Scientist: On the UPF0102 protein O6P33_00040 from Gammaproteobacteria, charged and polar side chains crowd around a hydrophobic patch. How does a nanobody cover such a site without leaving polar groups buried and unpaired?

The target is: MRRRLTKHLKIGKAAEQHALNHLKKSGLSIITQNWSCRFGEIDLIMLEQETVVFVEVRYRKNTHFGGALDSINQAKRDKLVRTAEVFLNEYPQWLEHSCRFDVITAQPCTAQVFNLDWIQDAFET

The starting nanobody is: QLQLVESGGGLVQAGGSMRLSCAASRNIDRYIVGWHRQAPGKQRELVAKILYDKSVYADSVKGRFTISRDNTKNTVYLQMNSLKVEDTAVYYCAAQRVFSSEEYWGQGTQVTVSS

The two are predicted to dock like this:
Amino acid sequence: MRRRLTKHLKIGKAAEQHALNHLKKSGLSIITQNWSCRFGEIDLIMLEQETVVFVEVRYRKNTHFGGALDSINQAKRDKLVRTAEVFLNEYPQWLEHSCRFDVITAQPCTAQVFNLDWIQDAFET
Amino acid sequence: QLQLVESGGGLVQAGGSMRLSCAASRNIDRYIVGWHRQAPGKQRELVAKILYDKSVYADSVKGRFTISRDNTKNTVYLQMNSLKVEDTAVYYCAAQRVFSSEEYWGQGTQVTVSS
Repeated sequence: MRRRLTKHLKIGKAAEQHALNHLKKSGLSIITQNWSCRFGEIDLIMLEQETVVFVEVRYRKNTHFGGALDSINQAKRDKLVRTAEVFLNEYPQWLEHSCRFDVITAQPCTAQVFNLDWIQDAFET
Repeated sequence: QLQLVESGGGLVQAGGSMRLSCAASRNIDRYIVGWHRQAPGKQRELVAKILYDKSVYADSVKGRFTISRDNTKNTVYLQMNSLKVEDTAVYYCAAQRVFSSEEYWGQGTQVTVSS
């Protein structure tokens, strides 16, 4: 029996798709999405020229304080970094590429439209 | 920087077993650590590598060799069973941090398998 997605999960997927489309328009191409291992999941893995870009997409209704960088604690950062390490070990064609971590915060603007705040190189590895 | 010291090599008869050790001078938890080998006149080849609990093996050694790590001793092991003459080579330990192009290599240890 197929389960329907919750409203929150549907909004998260829409935010991811908006982010993906924005990144493509900015010249990035997709490697994969929603890649996971036991440490966690990476929402989007993109390629910008020779750089592999690991992207975390966050949905935020309120951005009064605590932007994307301020709201991602060290434990979450470590999970993202370890997940990326496992990805690179399993797909060695990317292992010698430059890498970075980006965060996109998606804030609803109108129905089905998001304001995106794209922070490049948001974490250290 | 990071120093790697291999030990455990030597002479062994075909069908025998041997364990190699690679001791690191500091913590290697976040490193891909691997064993490579080079037989005379051949290119160096990956034998096995480990990152966290994930191991990858060359097809020629699957089922015979096991790589493992002990992070409390900063040491990676290669257990080699059912050794064949074609396993004769200098075995090198190598470590690479993901997100870095820097590689660290040991000096190598000779493994000789006699028939």

Colleague: The structures and binding effects here are all computed, not measured. Numbering is sequential along each chain and follows no antibody scheme. Initially, binder Phe99 in CDR3 nestles among target Val81, Leu88 and Phe101, while binder Tyr52 in CDR2 lies against the helix bearing target Glu85.

Scientist: What happens with binder Ser55 to Ala in CDR2 and Ser101 to Arg in CDR3?

Colleague: Predicted binding is stronger, and this mutant becomes the baseline for comparison. Neither position holds a steady contact with the target before or after, so the contacts don't explain the gain.

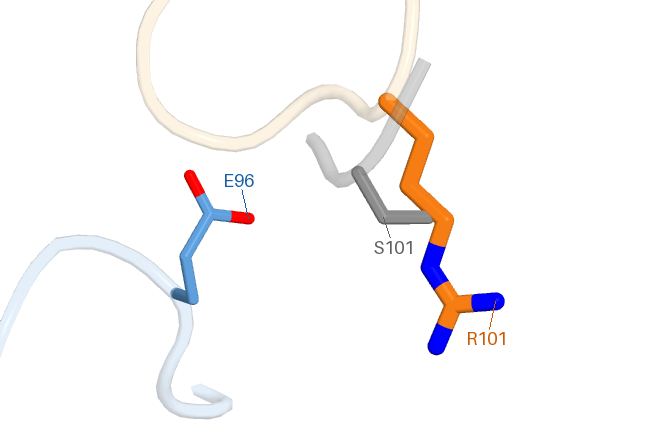
Ser101 to Arg near target Glu96, with the old side chain gray, the new one orange and target residues blue. Throughout, dashed lines are the polar contacts of just the one model drawn; the description keeps to bonds found in a majority of the models.

Scientist: And Ile32 to His in CDR1, with Tyr52 to Trp?

Colleague: The pair is predicted to be harmless but no help, so the baseline stays. In a shifted pose, His32 still meets target Leu95. Trp52 remains on the helix and reaches target Asn89, but loses the hydrogen bond to target Glu85. Gains and losses may cancel.

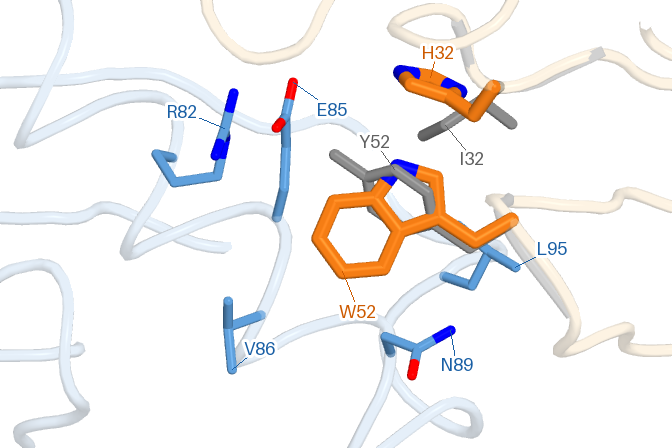
Tyr52 to Trp and Ile32 to His by target Glu85, Asn89 and Leu95, with the old binder laid onto the new pose.

Scientist: What about Asp53 to Gln in CDR2 and Val98 to Arg in CDR3?

Colleague: That is a far poorer predicted binder, with no reliable placement on the target. Asp53 has a salt bridge to target Arg38 in the baseline, and Val98 rests on target Glu85 and Leu88. Removing the bridge or pushing a long, charged chain against leucine could each be responsible.

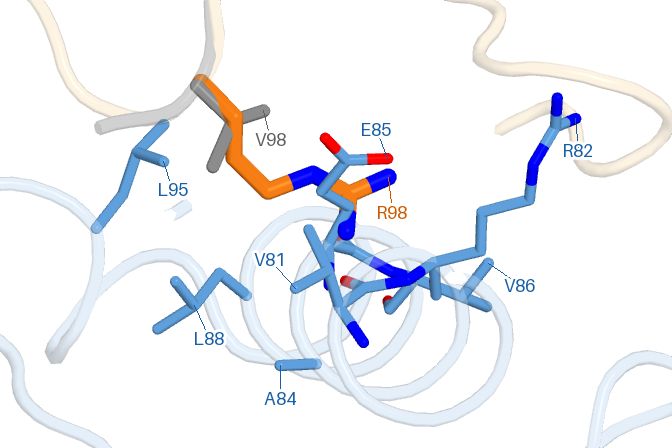
Val98 to Arg laid onto the earlier pose, near target Glu85, Leu88 and Leu95.

Scientist: Lys49 to Tyr alone, in CDR2?

Colleague: Predicted binding is much weaker. Lys49 donates a hydrogen bond to the backbone of target Asn89, and the mutant finds no convincing pose. A rigid ring probably cannot stand in for that flexible amine.

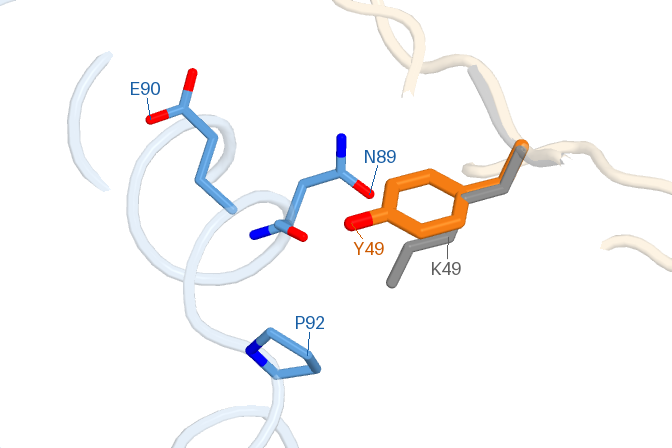
Lys49 to Tyr laid onto the earlier pose, near target Asn89, Glu90 and Pro92.

Scientist: How does Gln96 to Pro in CDR3 fare?

Colleague: It is predicted to be very harmful, and the docking becomes uncertain. Proline cannot make the glutamine's hydrogen bond to target Glu96, and its constrained backbone may also distort the loop.

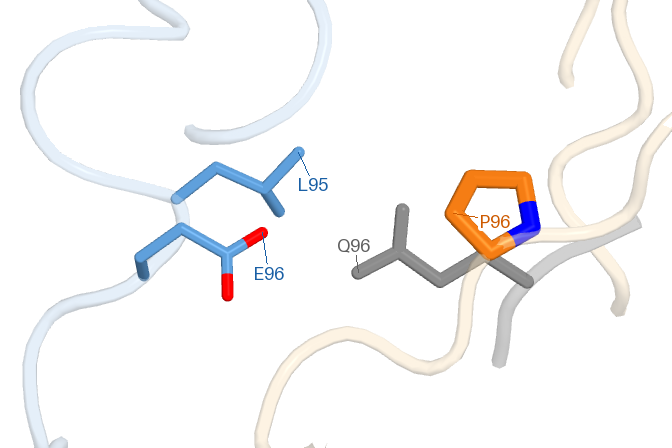
Gln96 to Pro laid onto the earlier pose, beside target Leu95 and Glu96.

Scientist: Suppose we take Tyr52 to Asp and Val98 to Lys.

Colleague: The modelled interface deteriorates sharply, leaving no dependable pose. The baseline's Tyr52 covers target Phe39, Arg82, Glu85 and Val86, and its Val98 touches target Leu88. Both edits put charge where neutral side chains pack, which plausibly makes shedding water costly.

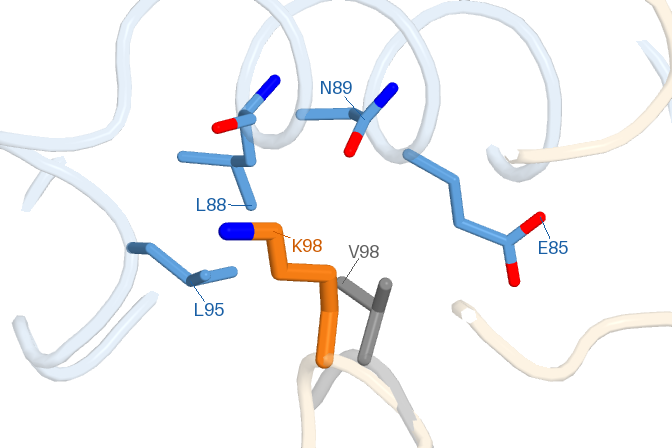
Val98 to Lys laid onto the earlier pose, among target Glu85, Leu88, Asn89 and Leu95.

Scientist: And Arg30 to Gly in CDR1, with Tyr52 to Ala?

Colleague: Predicted binding is about unchanged, and the baseline stands. Arg30's salt bridges to target Asp78 and Glu85 disappear, as does its likely repulsion from target Arg82. Gly30 only grazes target Glu85, and Ala52 target Asn89. The nanobody sits differently, which may compensate for the lost contacts.

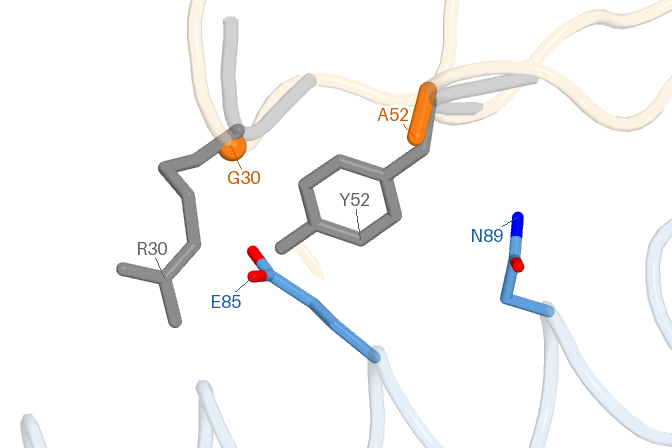
Tyr52 to Ala and Arg30 to Gly near target Glu85 and Asn89, with the old binder laid onto the new pose.

Scientist: What of Tyr52 to Arg with Val98 to Phe?

Colleague: This mutant is a much poorer predicted binder. Phe98 reaches further than valine, to target Phe54, Ala84 and Cys99, but the pose moves, Arg52 hardly meets the helix, and binder Ile32 leaves target Asn89 and Leu95. Extra packing in one spot seems not to repay the losses elsewhere.

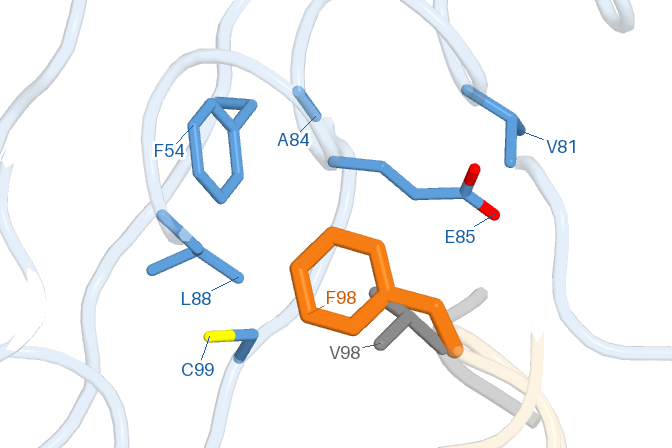
Val98 to Phe among target Phe54, Ala84, Leu88 and Cys99, with the old binder laid onto the new pose.

Scientist: Val98 to Ser and Phe99 to Met?

Colleague: Together they are predicted to be very harmful, and no trustworthy pose emerges. Both original residues lie against target Leu88, with Phe99 also against target Val81 and Phe101. A small hydroxyl and a flexible chain probably fill this hydrophobic patch less well.

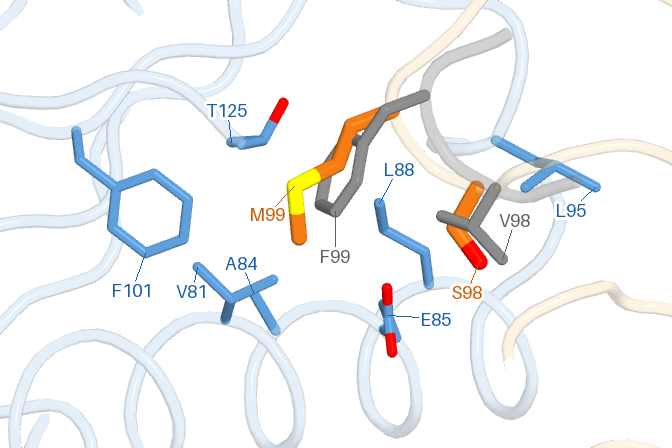
Phe99 to Met and Val98 to Ser, with target Val81, Leu88 and Phe101.

Scientist: What if Val98 to Lys comes with Gln96 to Asn?

Colleague: Predicted binding is weaker. The shorter Asn96 loses the hydrogen bond to target Glu96. Lys98 keeps touching target Leu88 and bonds to the backbone of target Leu95 and His97, but the pose shifts, and binder Lys49 lets go of target Asn89.

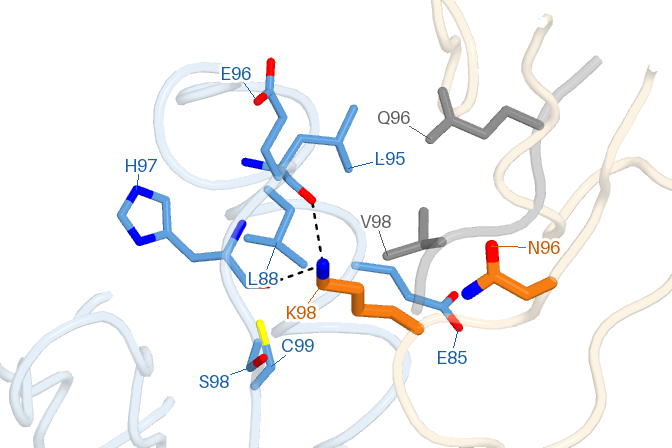
Val98 to Lys and Gln96 to Asn, with target Leu88, Leu95, Glu96 and His97.

Scientist: How about Ile32 to Asp, with Leu51 to Ala in CDR2?

Colleague: The modelled interface deteriorates badly, with no settled placement. In the baseline, Ile32 leans on target Asn89 and Leu95, and Leu51 on target Glu85 and Asn89. Charging one and shortening the other presumably strips away that nonpolar cover.

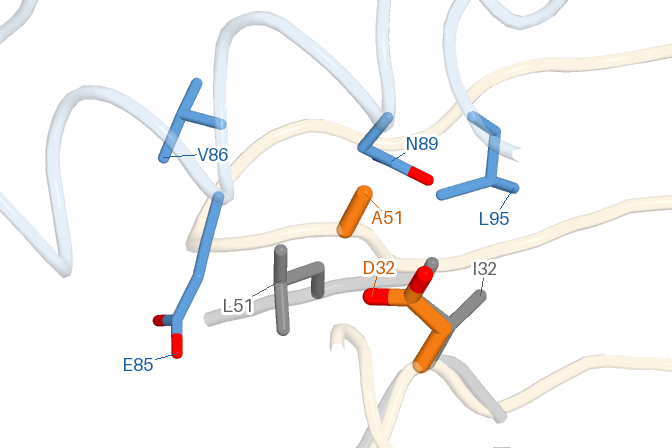
Leu51 to Ala and Ile32 to Asp laid onto the earlier pose, near target Glu85, Asn89 and Leu95.

Scientist: And Tyr52 to Phe by itself?

Colleague: It gives a far better predicted binder and becomes the baseline. Without the hydroxyl, the hydrogen bond to target Glu85 goes, and the ring rests on target Glu85 and Asn89. The pose shifts: binder Leu51 meets target Leu95, binder Lys49 moves its backbone partner from target Asn89 to Leu95, and the binder's framework Leu46 reaches target Glu96. The hydroxyl may have favored a poorer seating, though other replacements lacking it, all in paired edits, bring no gain.

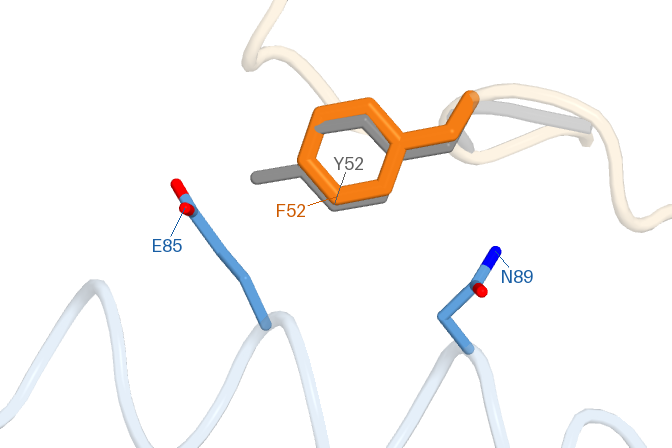
Tyr52 to Phe by target Glu85 and Asn89, with the old binder laid onto the new pose.

Scientist: From there, what do Leu51 to Asn and Phe99 to Asp do?

Colleague: They weaken predicted binding. Asn51 gains a hydrogen bond to the backbone of target Glu85 but leaves target Leu88. Asp99 forms a salt bridge with target Arg77 but gives up the ring's contacts with target Phe54, Ala84 and Cys99. The new polar bonds apparently don't repay the lost hydrophobic burial.

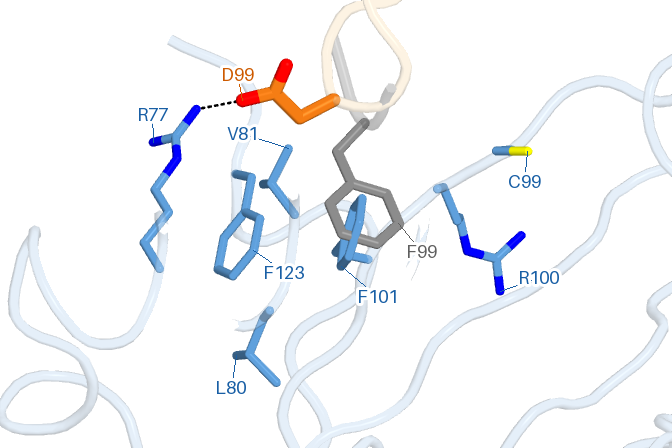
Phe99 to Asp, with target Arg77, Val81, Phe101 and Phe123.

Scientist: What about Lys54 to Gly and Val56 to Tyr, both in CDR2?

Colleague: The modelled interface improves, and both edits join the baseline. Where Lys54 lay against target Asn89 and Pro92, the backbones of binder Gly54 and Asp53 now hydrogen-bond to Asn89. Tyr56 trades valine's contact with target Leu95 for Gln93 and adds a hydrogen bond to target Glu96. Glycine may let the loop approach while tyrosine extends its reach, but the credit cannot be divided.

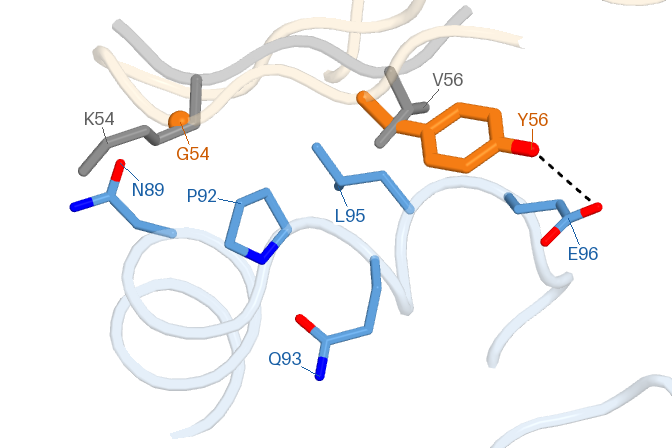
Val56 to Tyr and Lys54 to Gly, with target Asn89, Pro92, Gln93 and Glu96.

Scientist: Arg97 to Asn and Ser100 to Arg, in CDR3?

Colleague: That combination is predicted to be harmful. Asn97 has no lasting contact to replace the salt bridge to target Glu85, and Arg100 merely brushes target Thr125, whose backbone the serine hydrogen-bonds. Either loss could matter.

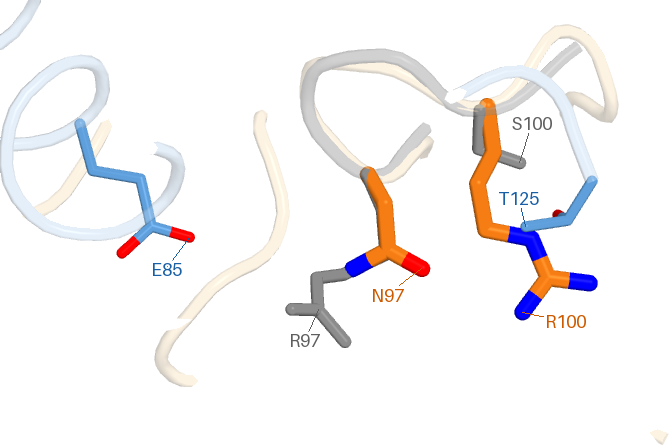
Ser100 to Arg and Arg97 to Asn, with target Glu85 and Thr125.

Scientist: And Arg30 to Tyr with Asp53 to Leu?

Colleague: The mutant is a poorer predicted binder. Tyr30 lies on target Asp78, Val81 and Arg82, giving up the salt bridge to target Glu85. Leu53 finds target Phe39 and Val86 at the expense of hydrogen bonds to target Asn89. The pose shifts and binder Phe52 also leaves Asn89, suggesting that those polar links help position the nanobody.

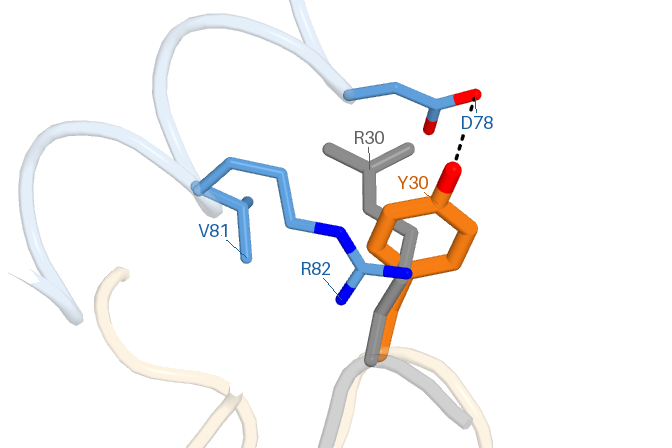
Arg30 to Tyr by target Asp78, Val81 and Arg82, with the old binder laid onto the new pose.

Scientist: What follows from Ile32 to Tyr and Gly54 to Asn?

Colleague: Predicted binding is weaker. Asn54 keeps the backbone hydrogen bond and adds contacts with target Asn89 and Pro92, but Tyr32 loses isoleucine's contact with target Leu95, and binder Leu51 leaves it too. Uncovering that leucine may outweigh the additions.

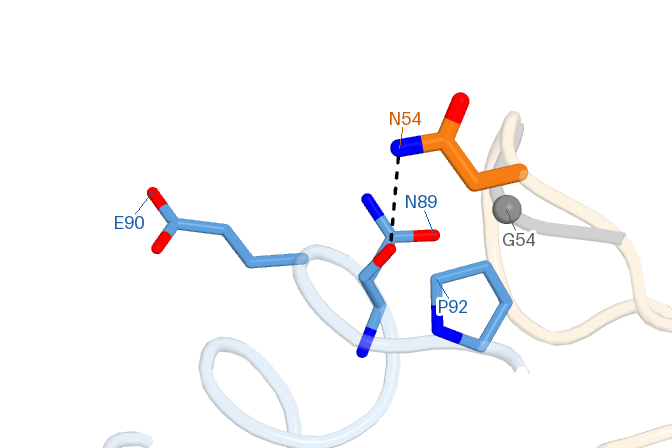
Gly54 to Asn, with target Asn89, Glu90 and Pro92.

Scientist: How do Leu51 to Tyr and Arg97 to Tyr fare?

Colleague: The modelled interface deteriorates. Tyr51 touches target Glu85, Leu88 and Leu95 just as leucine does, but Tyr97 only skims target Val81 and Glu85, without the salt bridge. That is a plausible cause, although binder Val98 also slips off target Leu88, and binder Asp53 loses a hydrogen bond to target Asn89.

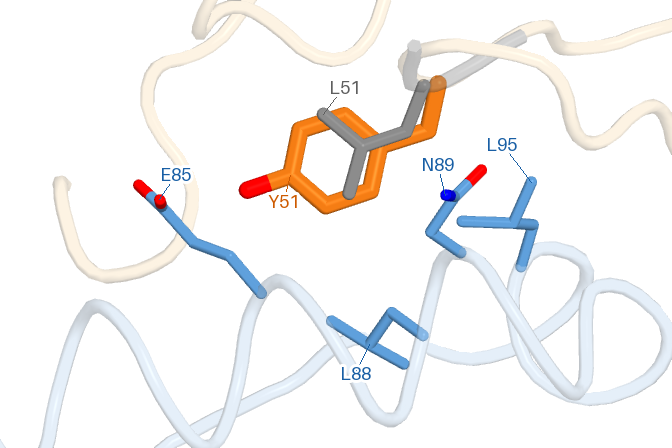
Leu51 to Tyr, with target Glu85, Leu88, Asn89 and Leu95.

Scientist: Which design comes out best overall?

Colleague: The one carrying Tyr52 to Phe, Lys54 to Gly, Ser55 to Ala, Val56 to Tyr and Ser101 to Arg. It is a far better predicted binder than the start, with a confidently modelled interface in which binder Arg101 now pairs with target Asp121.

Its sequence is: QLQLVESGGGLVQAGGSMRLSCAASRNIDRYIVGWHRQAPGKQRELVAKILFDGAYYADSVKGRFTISRDNTKNTVYLQMNSLKVEDTAVYYCAAQRVFSREEYWGQGTQVTVSS

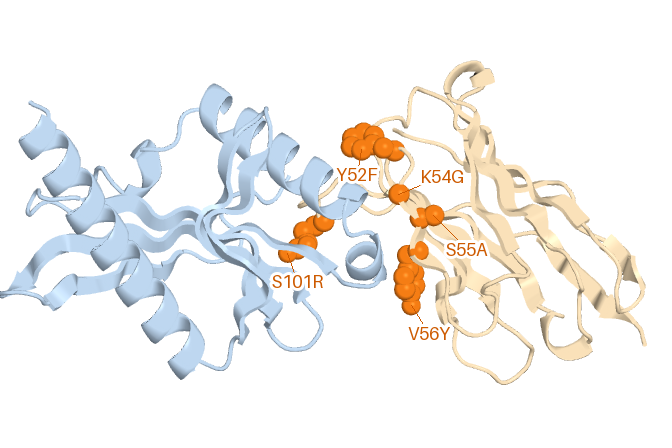
The whole final complex, with the target pale blue, the binder pale orange and side chains that differ from the start as orange spheres.

Scientist: So what does this target want from a binder?

Colleague: The predictions favor a hydrophobic center: an aromatic ring at binder position 99 against target Phe54, Val81, Phe101 and Phe123, a compact Val98 on target Leu88, and aliphatic Ile32 and Leu51 on target Leu95. Phenylalanine at binder position 52, over target Glu85 and Asn89, is the one gain traced to a single edit.

Around that center they favor matched polar partners. Binder Arg30 and Arg97 pair with target Glu85, binder Asp53 and the Gly54 backbone bond to target Asn89, and binder Tyr56 bonds to target Glu96. Binder Lys49 and Ser100 hold the target's backbone.

They argue most directly against tyrosine at binder position 49 and proline at 96. Paired edits also warn, less specifically, against charge at 32, 52, 98 or 99, and against replacing Leu51, Asp53 or Arg97. A new contact is seldom predicted to help when it costs the central packing.